The target is a cytoplasmic protein from Pseudomonadota, possibly a single domain of it.

Target sequence (residues cited without a prefix): MPRSVRPLWKDVKTNYKLAGTHSCSLVFPNTCAIRMSEALVAAESALLNHFKTSGKNICPHGYVRGAQDLASILRNVWGKHDLGWVTPGSKPKNITGKRGVICYMNIPGYSGQGHIDLWNKTAPVGQAYWKASPIWFWKL

Starting antibody Fv (heavy chain H: and light chain L:, each numbered sequentially): VH: EVQLVESGGGLIQPGGSLRLSCAASGLTISKYAMSWVRQAPGKGLEWVSVINYAGKTKYADSVKGRFTISRDNSKNTLYLQMNSLRAEDTAVYYCARYEHGFDSWGQGTLVTVSS VL: DIQMTQSPSSLSASVGDRVTITCQASQDIYKNLNWYQQKPGKAPKLLIYDASTLQTGVPSRFSGSGSGTDFTFTISSLQPEDIATYYCQQGLEPPLTFGQGTRLEIK

In silico complex, binder last:
């Protein structure tokens, strides 16, 4: 069985901060990956070493700066995403009722690596981008 | 299209005060880290100050306590209040957005501090 | 504060030459390193961010590499319009310090 350091949903959600309220006082825009990294580390401290040793770009606290970079690390640590989509266009039915981490890559018109966020049963905690390709989802 | 237009530069005596403005269009300044970067004549670039999307500010040691960065989101305008000016503050002052580095710059406004 | 040291301070090269500029940070900045071009009388222009990512619209003859403390900027085949001063800048944390610049001249 692949080893997993998947934290519980409640612990990640409790530590998931809105933009502008996270502990990093950096000048980085598009803070979604930093905020997700912070929440994941707060819920499962062993993830910090995975982030720091990943070779991906990080902030001074060791949080991953890019959404796609963070998704790549999570794929290595948690294994293959539980659900995935290629430009579904709208909310896929099979995500309904689930909770987890979702990453939207190659978002049309979006600069940077994409968006990573929490999903709560029927709605995003933050934002959703159903025109992205691919979209990866891990259950928590 | 992003445009940043600085104004408010000029000639001032040491100890004087000046307020620089940077009017932005094509971006919402409250969503980004916005900075002032200066360049003394014939010299390199020097970062001066930043205000981030959350309103947190940082300053170069050379200006700390004398300069104040601020913004007016309703006017989409960035400001730099410069007090107790010194000869070494003489420079072109650029307004810049920080997203992936300083990816948008104004054309600059010259501040000359001379007795 | 993080100091950024560029080498060389100036250089001359011929059209078509490969040009290399280096930048050293006083501490680990991971890949938080940006490169700018400034032509006389103009504002700086971002060329490369996060050590190696080419900004949109920048010609492919420009490239960057490195991580940690040692970074390299390369022009693969120098063009006449590349006369400029080039700056590196660390984007890890304020103060967002620049290198002292490298003045590039065409022979």
């Amino acid at each position: 069985m692949p080893r997993s350091v998947r934290p519980l949903w409640k612990d990640v959600k409790t530590n998931y901060k809105l933009a502008g309220t996270h502990s990093c006082s950096l000048v980085f825009p598009n803070t979604c990956a930093i905020r997700m990294s912070e929440a994941l580390v707060a819920a499962e401290s062993a993830l910090l070493n995975h982030f720091k040793t990943s070779g991906k770009n990080i902030c001074p606290h060791g949080y991953v700066r890019g959404a796609q970079d963070l998704a790549s690390i999570l794929r290595n640590v948690w294994g293959k995403h539980d659900l995935g989509w290629v430009t579904p266009g709208s909310k896929p039915k099979n995500i309904t009722g689930k909770r987890g981490v979702i990453c939207y890559m190659n978002i049309p018109g979006y600069s940077g690596q994409g968006h990573i966020d929490l999903w709560n049963k029927t709605a995003p905690v933050g934002q959703a981008y159903w025109k992205a390709s691919p979209i990866w989802f891990w259950k928590l | 299209e992003v445009q940043l237009v600085e104004s408010g530069g000029g000639l001032i005596q040491p100890g004087g005060s000046l307020r620089l403005s940077c009017a932005a269009s094509g971006l919402t300044i409250s969503k980004y880290a916005m900075s002032w970067v200066r360049q003394a004549p014939g010299k390199g670039l020097e970062w001066v100050s930043v205000i981030n999307y959350a309103g947190k500010t940082k300053y170069a040691d050379s200006v700390k306590g004398r300069f104040t960065i601020s913004r007016d989101n309703s006017k989409n305008t960035l400001y730099l209040q410069m007090n107790s000016l010194r000869a070494e503050d003489t420079a072109v002052y650029y307004c810049a957005r920080y997203e992936h580095g300083f990816d948008s710059w104004g054309q600059g406004t010259l501040v000359t501090v001379s007795s | 504060d993080i100091q950024m040291t560029q080498s060389p301070s100036s250089l001359s090269a011929s059209v078509g030459d490969r040009v290399t500029i280096t930048c050293q940070a006083s501490q680990d900045i991971y890949k938080n390193l940006n490169w700018y071009q400034q032509k006389p009388g103009k504002a700086p222009k971002l060329l490369i961010y996060d050590a190696s990512t080419l900004q949109t619209g920048v010609p492919s003859r420009f490239s960057g590499s490195g991580s940690g403390t040692d970074f390299t900027f390369t022009i693969s085949s120098l063009q006449p319009e590349d006369i400029a001063t080039y700056y590196c800048q660390q984007g890890l944390e304020p103060p967002l310090t620049f290198g002292q610049g490298t003045r590039l001249e065409i022979k």

All structures and binding outcomes here are computer predictions, based on a model's assessment of the interface rather than on measurement.

Round 1 makes two replacements in the starting design, which serves as the first reference: H to L at position H:100 and L to V at position L:92. The variant scores below the reference. H:H100, in CDR-H3, only grazes S111 and G112, whereas L:L92, in CDR-L3, packs against C59 and P60. The variant cannot be placed reliably on the target, so its contacts are unknown. A shorter, β-branched valine may fail to reach the C59–P60 surface, but the heavy-chain replacement could also be responsible. Neither is kept.

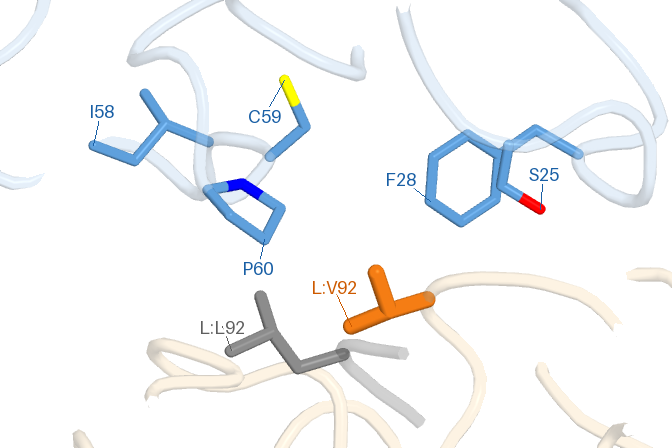
L to V at position L:92 near target residues I58, C59 and P60, with the old side chain in gray, the new one in orange and the target's residues in blue. Dashes in these pictures mark polar contacts in a single prediction; the text follows the consensus of the predictions, so the two can differ.

Round 2 changes P to A at position L:94, and the calculation disfavors it. In the reference this CDR-L3 proline rests against V27, while the alanine variant has no dependable binding pose. Alanine offers less nonpolar surface to the valine and also frees a backbone that proline restrains. Either effect could account for the drop, and the proline stays.

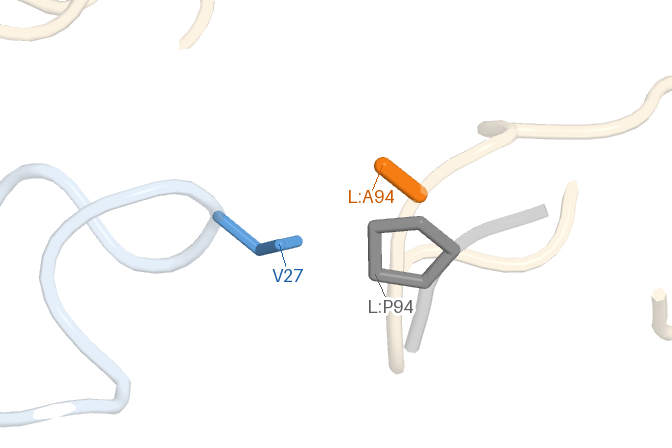
P to A at position L:94, with target residue V27.

Round 3 combines Y to A at position H:32 with A to E at position H:54. This pair scores below the reference. H:Y32, in CDR-H1, makes only marginal contact with P29, and H:A54, in CDR-H2, lies against G20. The model finds no convincing complex for the variant. Packing against glycine means approaching the target's backbone, where a longer, charged glutamate may be hard to accommodate. Removing the tyrosine ring could also unsettle its own loop, and the two effects cannot be separated. The reference is unchanged.

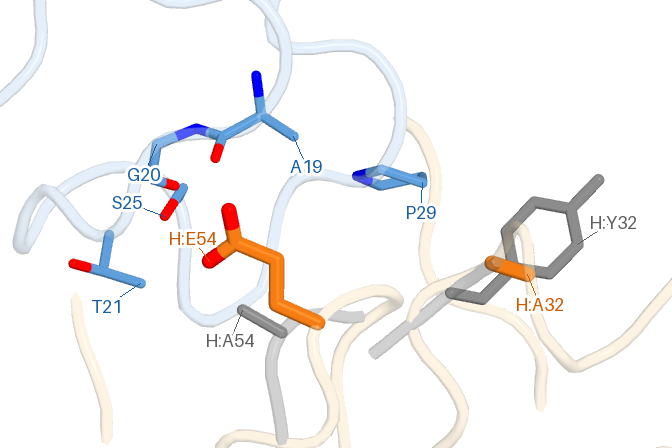
A to E at position H:54 and Y to A at position H:32, with target residues A19, G20, T21 and P29.

Round 4 introduces K to R at position H:56, Y to K at position L:30, L to Y at position L:92 and P to L at position L:94. Together they score far above the reference. H:K56, in CDR-H2, has no persistent contact with the target, but arginine hydrogen-bonds to the backbone of T21 and packs against T21 and L26. Its flat guanidinium group is well suited to donating hydrogen bonds while lying along a surface. L:L94 keeps the proline's contact with V27 and extends it to L26. L:Y92 covers C59 and P60, as the leucine does, and L:K30 in CDR-L1 takes over the tyrosine's packing on I58.

Unedited residues adjust as well. H:A33 comes to rest on P29, and H:N52 forms hydrogen bonds to S25 and the backbone of G20, while H:Y98 loses its packing on V27 and H:E99 its packing on P29. Fuller engagement of the stretch from G20 to V27 is a plausible source of the gain, though no single replacement can be credited. All four are carried into the new reference.

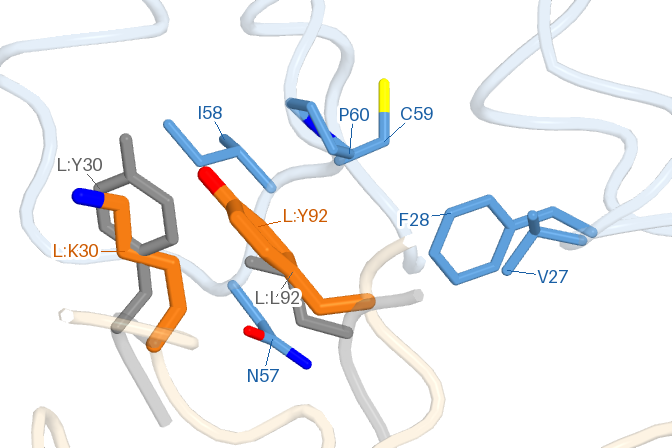
L to Y at position L:92 and Y to K at position L:30, with target residues N57, I58, C59 and P60.

In round 5, E to Y at position H:99 scores about level with the reference. The CDR-H3 glutamate hydrogen-bonds to N30, and the tyrosine packs against the same residue instead. One kind of contact appears to compensate for the other, suggesting that this position does not require a negative charge. The glutamate is retained.

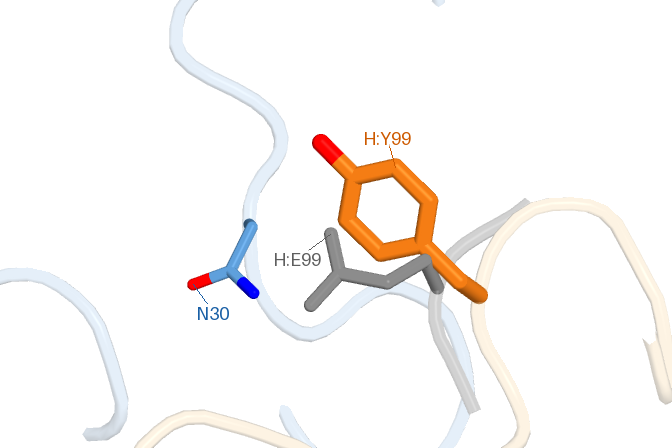
E to Y at position H:99, with target residue N30.

Round 6 pairs N to Y at position H:52 with L to Y at position L:94, and the result is strongly disfavored by the calculation. H:N52, in CDR-H2, bonds to S25 and the G20 backbone while packing against L26, and L:L94 touches both L26 and V27. No credible pose emerges with the two tyrosines. A large ring is unlikely to reproduce the short-range hydrogen bonds of an amide, and two rings near L26 may crowd the site. Their separate shares in the loss are unknown, and both are dropped.

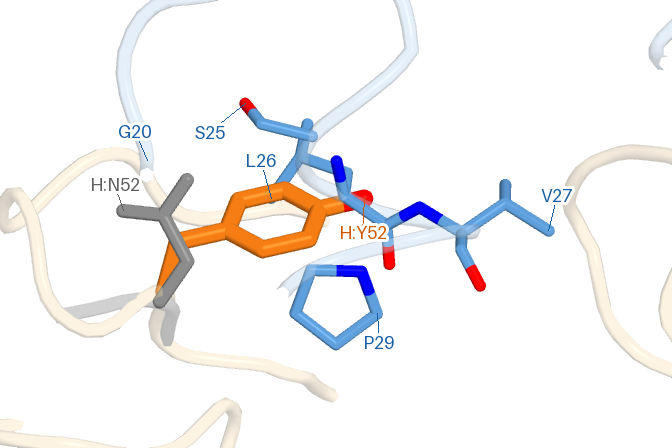
N to Y at position H:52, with the variant laid onto the earlier design's pose beside target residues G20, S25, L26 and V27.

Round 7 tests Y to P at position L:92 alone. It scores far below the reference. The tyrosine lies over C59 and P60, whereas the proline variant is not docked with any certainty. Proline removes the broad aromatic face, lacks a backbone NH and restricts the shape of CDR-L3, so lost packing and a distorted loop are both reasonable explanations. L:Y92 remains.

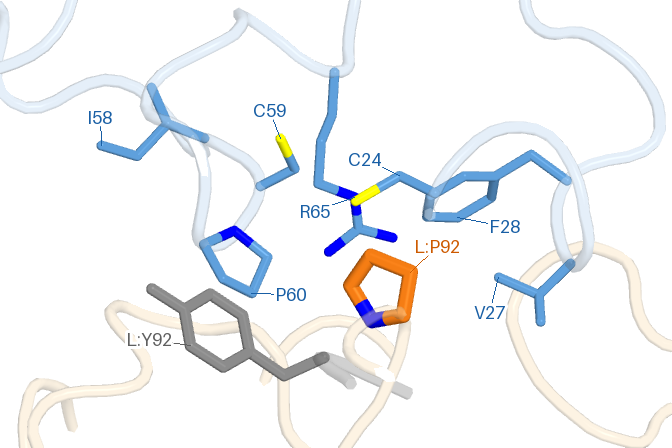
Y to P at position L:92, with target residues F28, I58, C59 and P60.

Round 8 replaces V with W at position H:50, which the calculation disfavors by a wide margin. The valine, at the base of CDR-H2, just brushes L26, and the tryptophan variant yields no trustworthy complex. A light contact evidently need not mean spare room. The indole may collide with the target around L26 or displace neighboring binder side chains, and the valine is kept.

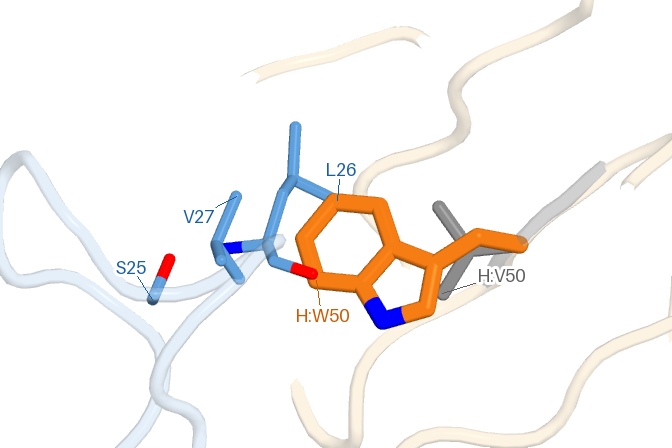
V to W at position H:50, with the variant laid onto the earlier design's pose beside target residues S25, L26 and V27.

With R to L at position H:56, round 9 also lands far below the reference. The arginine packs against T21 and L26 and hydrogen-bonds to the T21 backbone, while the leucine variant leaves the binding pose unresolved. Leucine could supply nonpolar surface, but it is shorter and has no side-chain donor. This isolated replacement suggests that the reach and polar tip of arginine matter, and H:R56 stays.

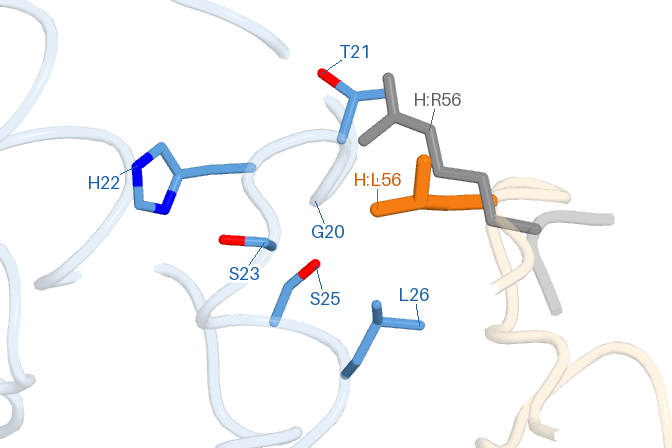
R to L at position H:56, with target residues G20, T21, S25 and L26.

In round 10, G to L at position L:91 scores above the reference. Glycine and leucine alike make only glancing contact with V27 and F28, so direct contacts of this CDR-L3 residue do not explain the gain. The notable difference lies in CDR-H3, where H:Y98 regains its packing on V27 and adds a hydrogen bond to that residue's backbone. The leucine may act indirectly, filling space between the loops or stiffening CDR-L3 so that the tyrosine is better positioned. It is carried into the new reference, in which H:R56 is modelled with a hydrogen bond to S25.

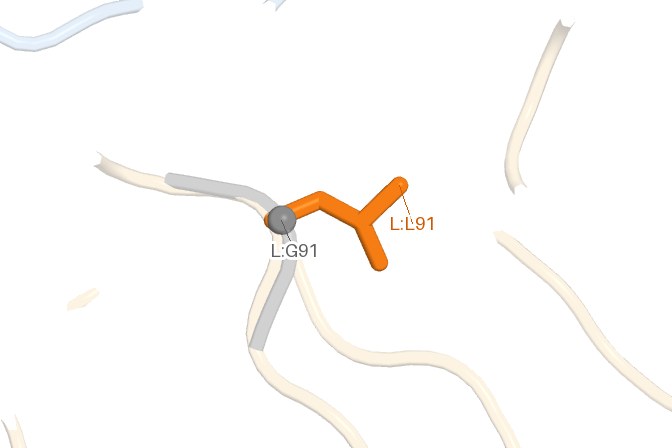
G to L at position L:91, with no target residue close enough to be drawn.

Round 11 applies R to K at position H:56, K to Y at position L:30, L to G at position L:91 and Y to H at position L:92. The calculation strongly disfavors the set. In the reference these residues respectively bond to S25, pack on I58, skim V27 and F28, and cover C59 and P60, but the variant has no well-defined pose. The first three replacements restore starting residues, one of them undoing the gain of round 10, and the fourth puts a smaller, more polar ring against C59 and P60. Several losses may therefore add up. None of the four is adopted.

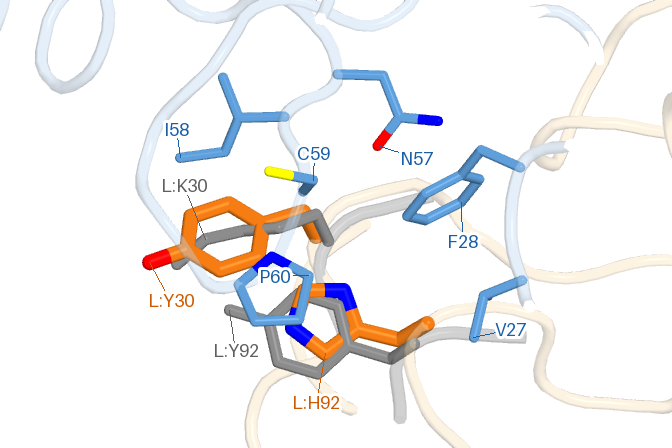
Y to H at position L:92 and K to Y at position L:30, with target residues N57, I58, C59 and P60.

Round 12 comprises V to A at position H:50, N to R at position H:52, R to Q at position H:56 and D to N at position L:50. The variant falls far below the reference. H:V50 is only lightly engaged with L26, but H:N52 bonds to G20 and S25, H:R56 bonds to S25, and L:D50 in CDR-L2 forms a salt bridge with R65. The model cannot settle on a complex after the changes. Asparagine lacks the charge needed for the salt bridge, and the altered side-chain lengths in CDR-H2 probably disrupt its hydrogen bonds. No individual cause is isolated, and the reference stands.

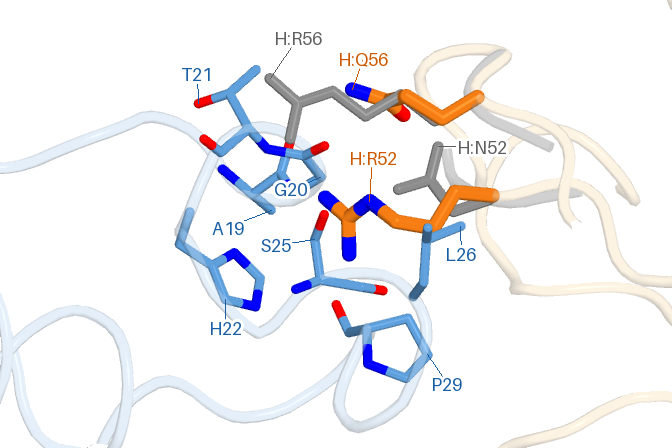
N to R at position H:52 and R to Q at position H:56, with the variant laid onto the earlier design's pose beside target residues G20, T21, S25 and L26.

Round 13 changes only N to M at position H:52, and it is heavily disfavored. Asparagine packs on L26 and hydrogen-bonds to S25 and the G20 backbone, whereas the methionine variant gives no reliable arrangement. Methionine might suit L26, but it is longer and cannot replace the amide's hydrogen bonds. Together with the tyrosine and arginine variants, this points to a need for a compact polar side chain. H:N52 is retained.

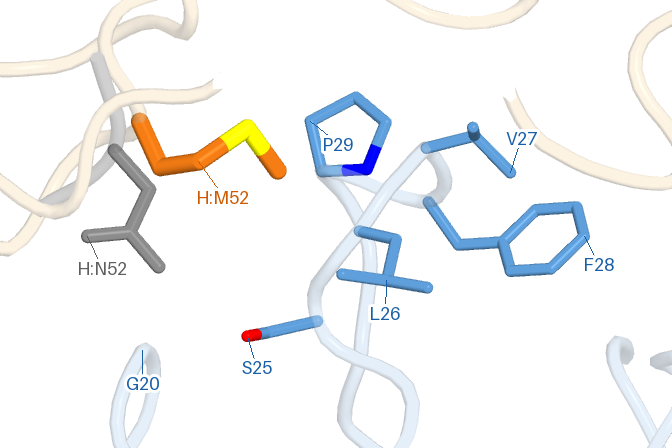
N to M at position H:52, with target residues G20, S25, L26 and P29.

Round 14 brings together A to F at position H:33, A to T at position H:54, K to L at position L:31 and D to Y at position L:50. The combination scores far below the reference. The two alanines sit against P29 and G20, respectively. L:K31 packs on N57 and hydrogen-bonds to it through its own backbone, and L:D50 pairs with R65. How the variant would sit on the target is uncertain. Larger side chains may not fit where the alanines approach so closely, and tyrosine cannot maintain the salt bridge, whereas leucine could in principle preserve the backbone bond. These contributions cannot be disentangled, and all four replacements are discarded.

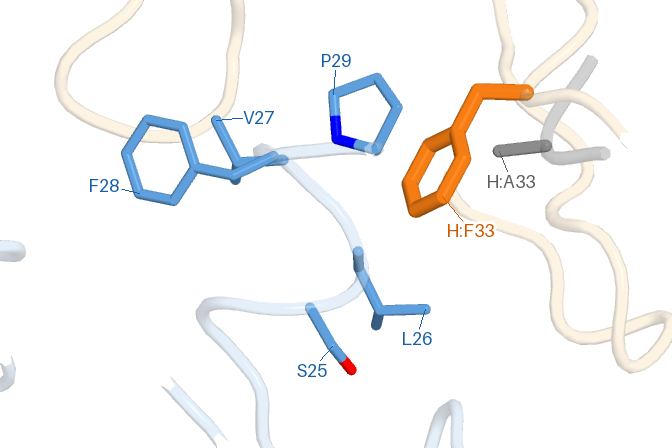
A to F at position H:33, with target residues V27, F28 and P29.

Round 15 joins R to Y at position H:56 with E to D at position L:93, a pair the calculation strongly disfavors. H:R56 hydrogen-bonds to S25, L:E93 in CDR-L3 has only a faint contact with V27, and the variant lacks a dependable pose. Tyrosine can donate a hydrogen bond, but it has neither the flexibility nor the charge of arginine. Round 9 makes the loss of arginine the likelier cause, although an effect of the shorter acid is not excluded. The reference is kept.

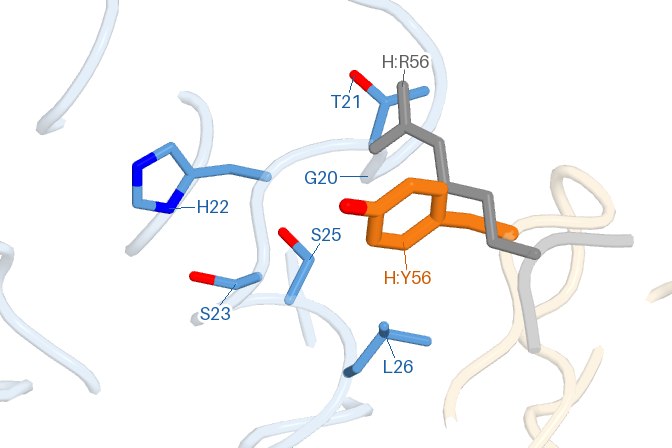
R to Y at position H:56, with target residues G20, T21, S25 and L26.

Round 16 makes the replacements Y to S at position H:53 and K to R at position L:30. This variant scores above the reference. H:Y53, in CDR-H2, packs against A19, G20 and P29, whereas serine scarcely reaches A19 and G20. Arginine at L:30 packs on I58, just as lysine does. The contacts do not explain the improvement, since packing is lost at one site and preserved at the other. A smaller residue may let CDR-H2 settle more comfortably, or arginine may suit the surface around I58 better, but neither is tested alone. Both are carried forward.

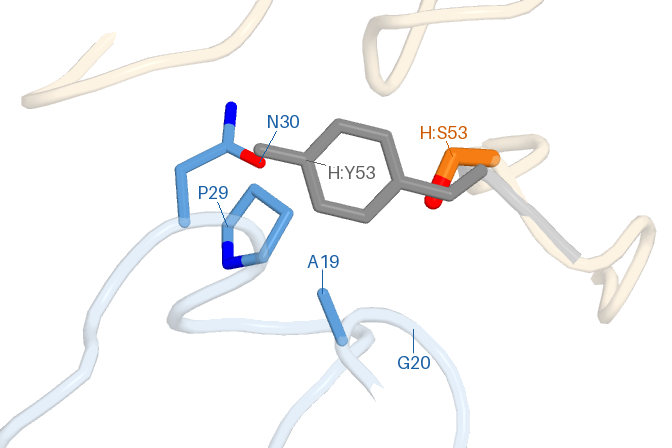
Y to S at position H:53, with target residues A19, G20 and P29.

The round 16 variant is the best design overall. It scores far above the start and has a confidently predicted interface, with H:S53, H:R56, L:R30, L:L91, L:Y92 and L:L94 as its new residues.

Final sequence: VH: EVQLVESGGGLIQPGGSLRLSCAASGLTISKYAMSWVRQAPGKGLEWVSVINSAGRTKYADSVKGRFTISRDNSKNTLYLQMNSLRAEDTAVYYCARYEHGFDSWGQGTLVTVSS VL: DIQMTQSPSSLSASVGDRVTITCQASQDIRKNLNWYQQKPGKAPKLLIYDASTLQTGVPSRFSGSGSGTDFTFTISSLQPEDIATYYCQQLYELPLTFGQGTRLEIK

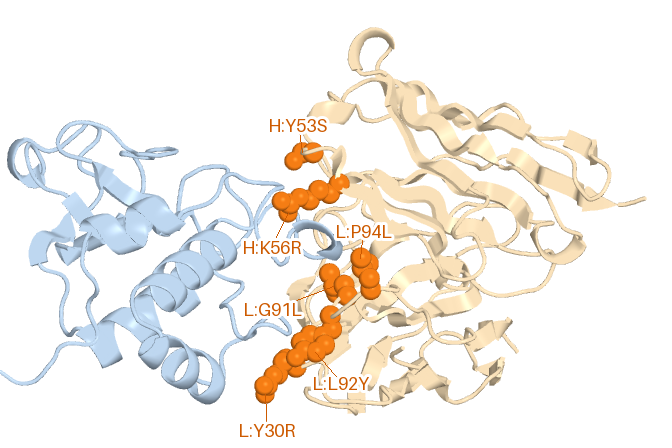
The whole final complex, with the target in pale blue, the binder in pale orange and the side chains that differ from the start as orange spheres.

The predictions favor a binder that engages two target regions, one running from G20 to N30 and the other comprising N57 to P60 together with R65. On the first, single replacements give the clearest support to two polar residues. These are a compact amide at H:52, bonding to S25 and the G20 backbone, and a long arginine at H:56, which in the final design bonds to the T21 backbone and packs on T21 and L26. The nonpolar L26 and V27 are met by leucine at L:94, and H:Y98 packs on V27 and P29 while bonding to the V27 backbone, apparently helped by leucine at L:91. Alanines at H:33 and H:54 fit closely against P29 and G20, although larger residues there are tested only in combination. H:53 does not need an aromatic ring, and H:99 accepts either glutamate or tyrosine beside N30.

On the second region, the favored design places tyrosine at L:92 over C59 and P60, and a long side chain at L:30 against I58. L:K31 and L:N32 hydrogen-bond to N57, with L:N32 also bonding to R65 and the I58 backbone, while an acid at L:50 pairs with R65. That salt bridge is present in both the starting and final designs, but its contribution is never isolated. The calculation disfavors a bulky ring at H:50, nonpolar residues at H:52 or H:56, proline at L:92 and shrinking L:94 to alanine. Overall, it favors preserving the short-range hydrogen bonds of CDR-H2 while CDR-L3 supplies well-fitted nonpolar and aromatic surface.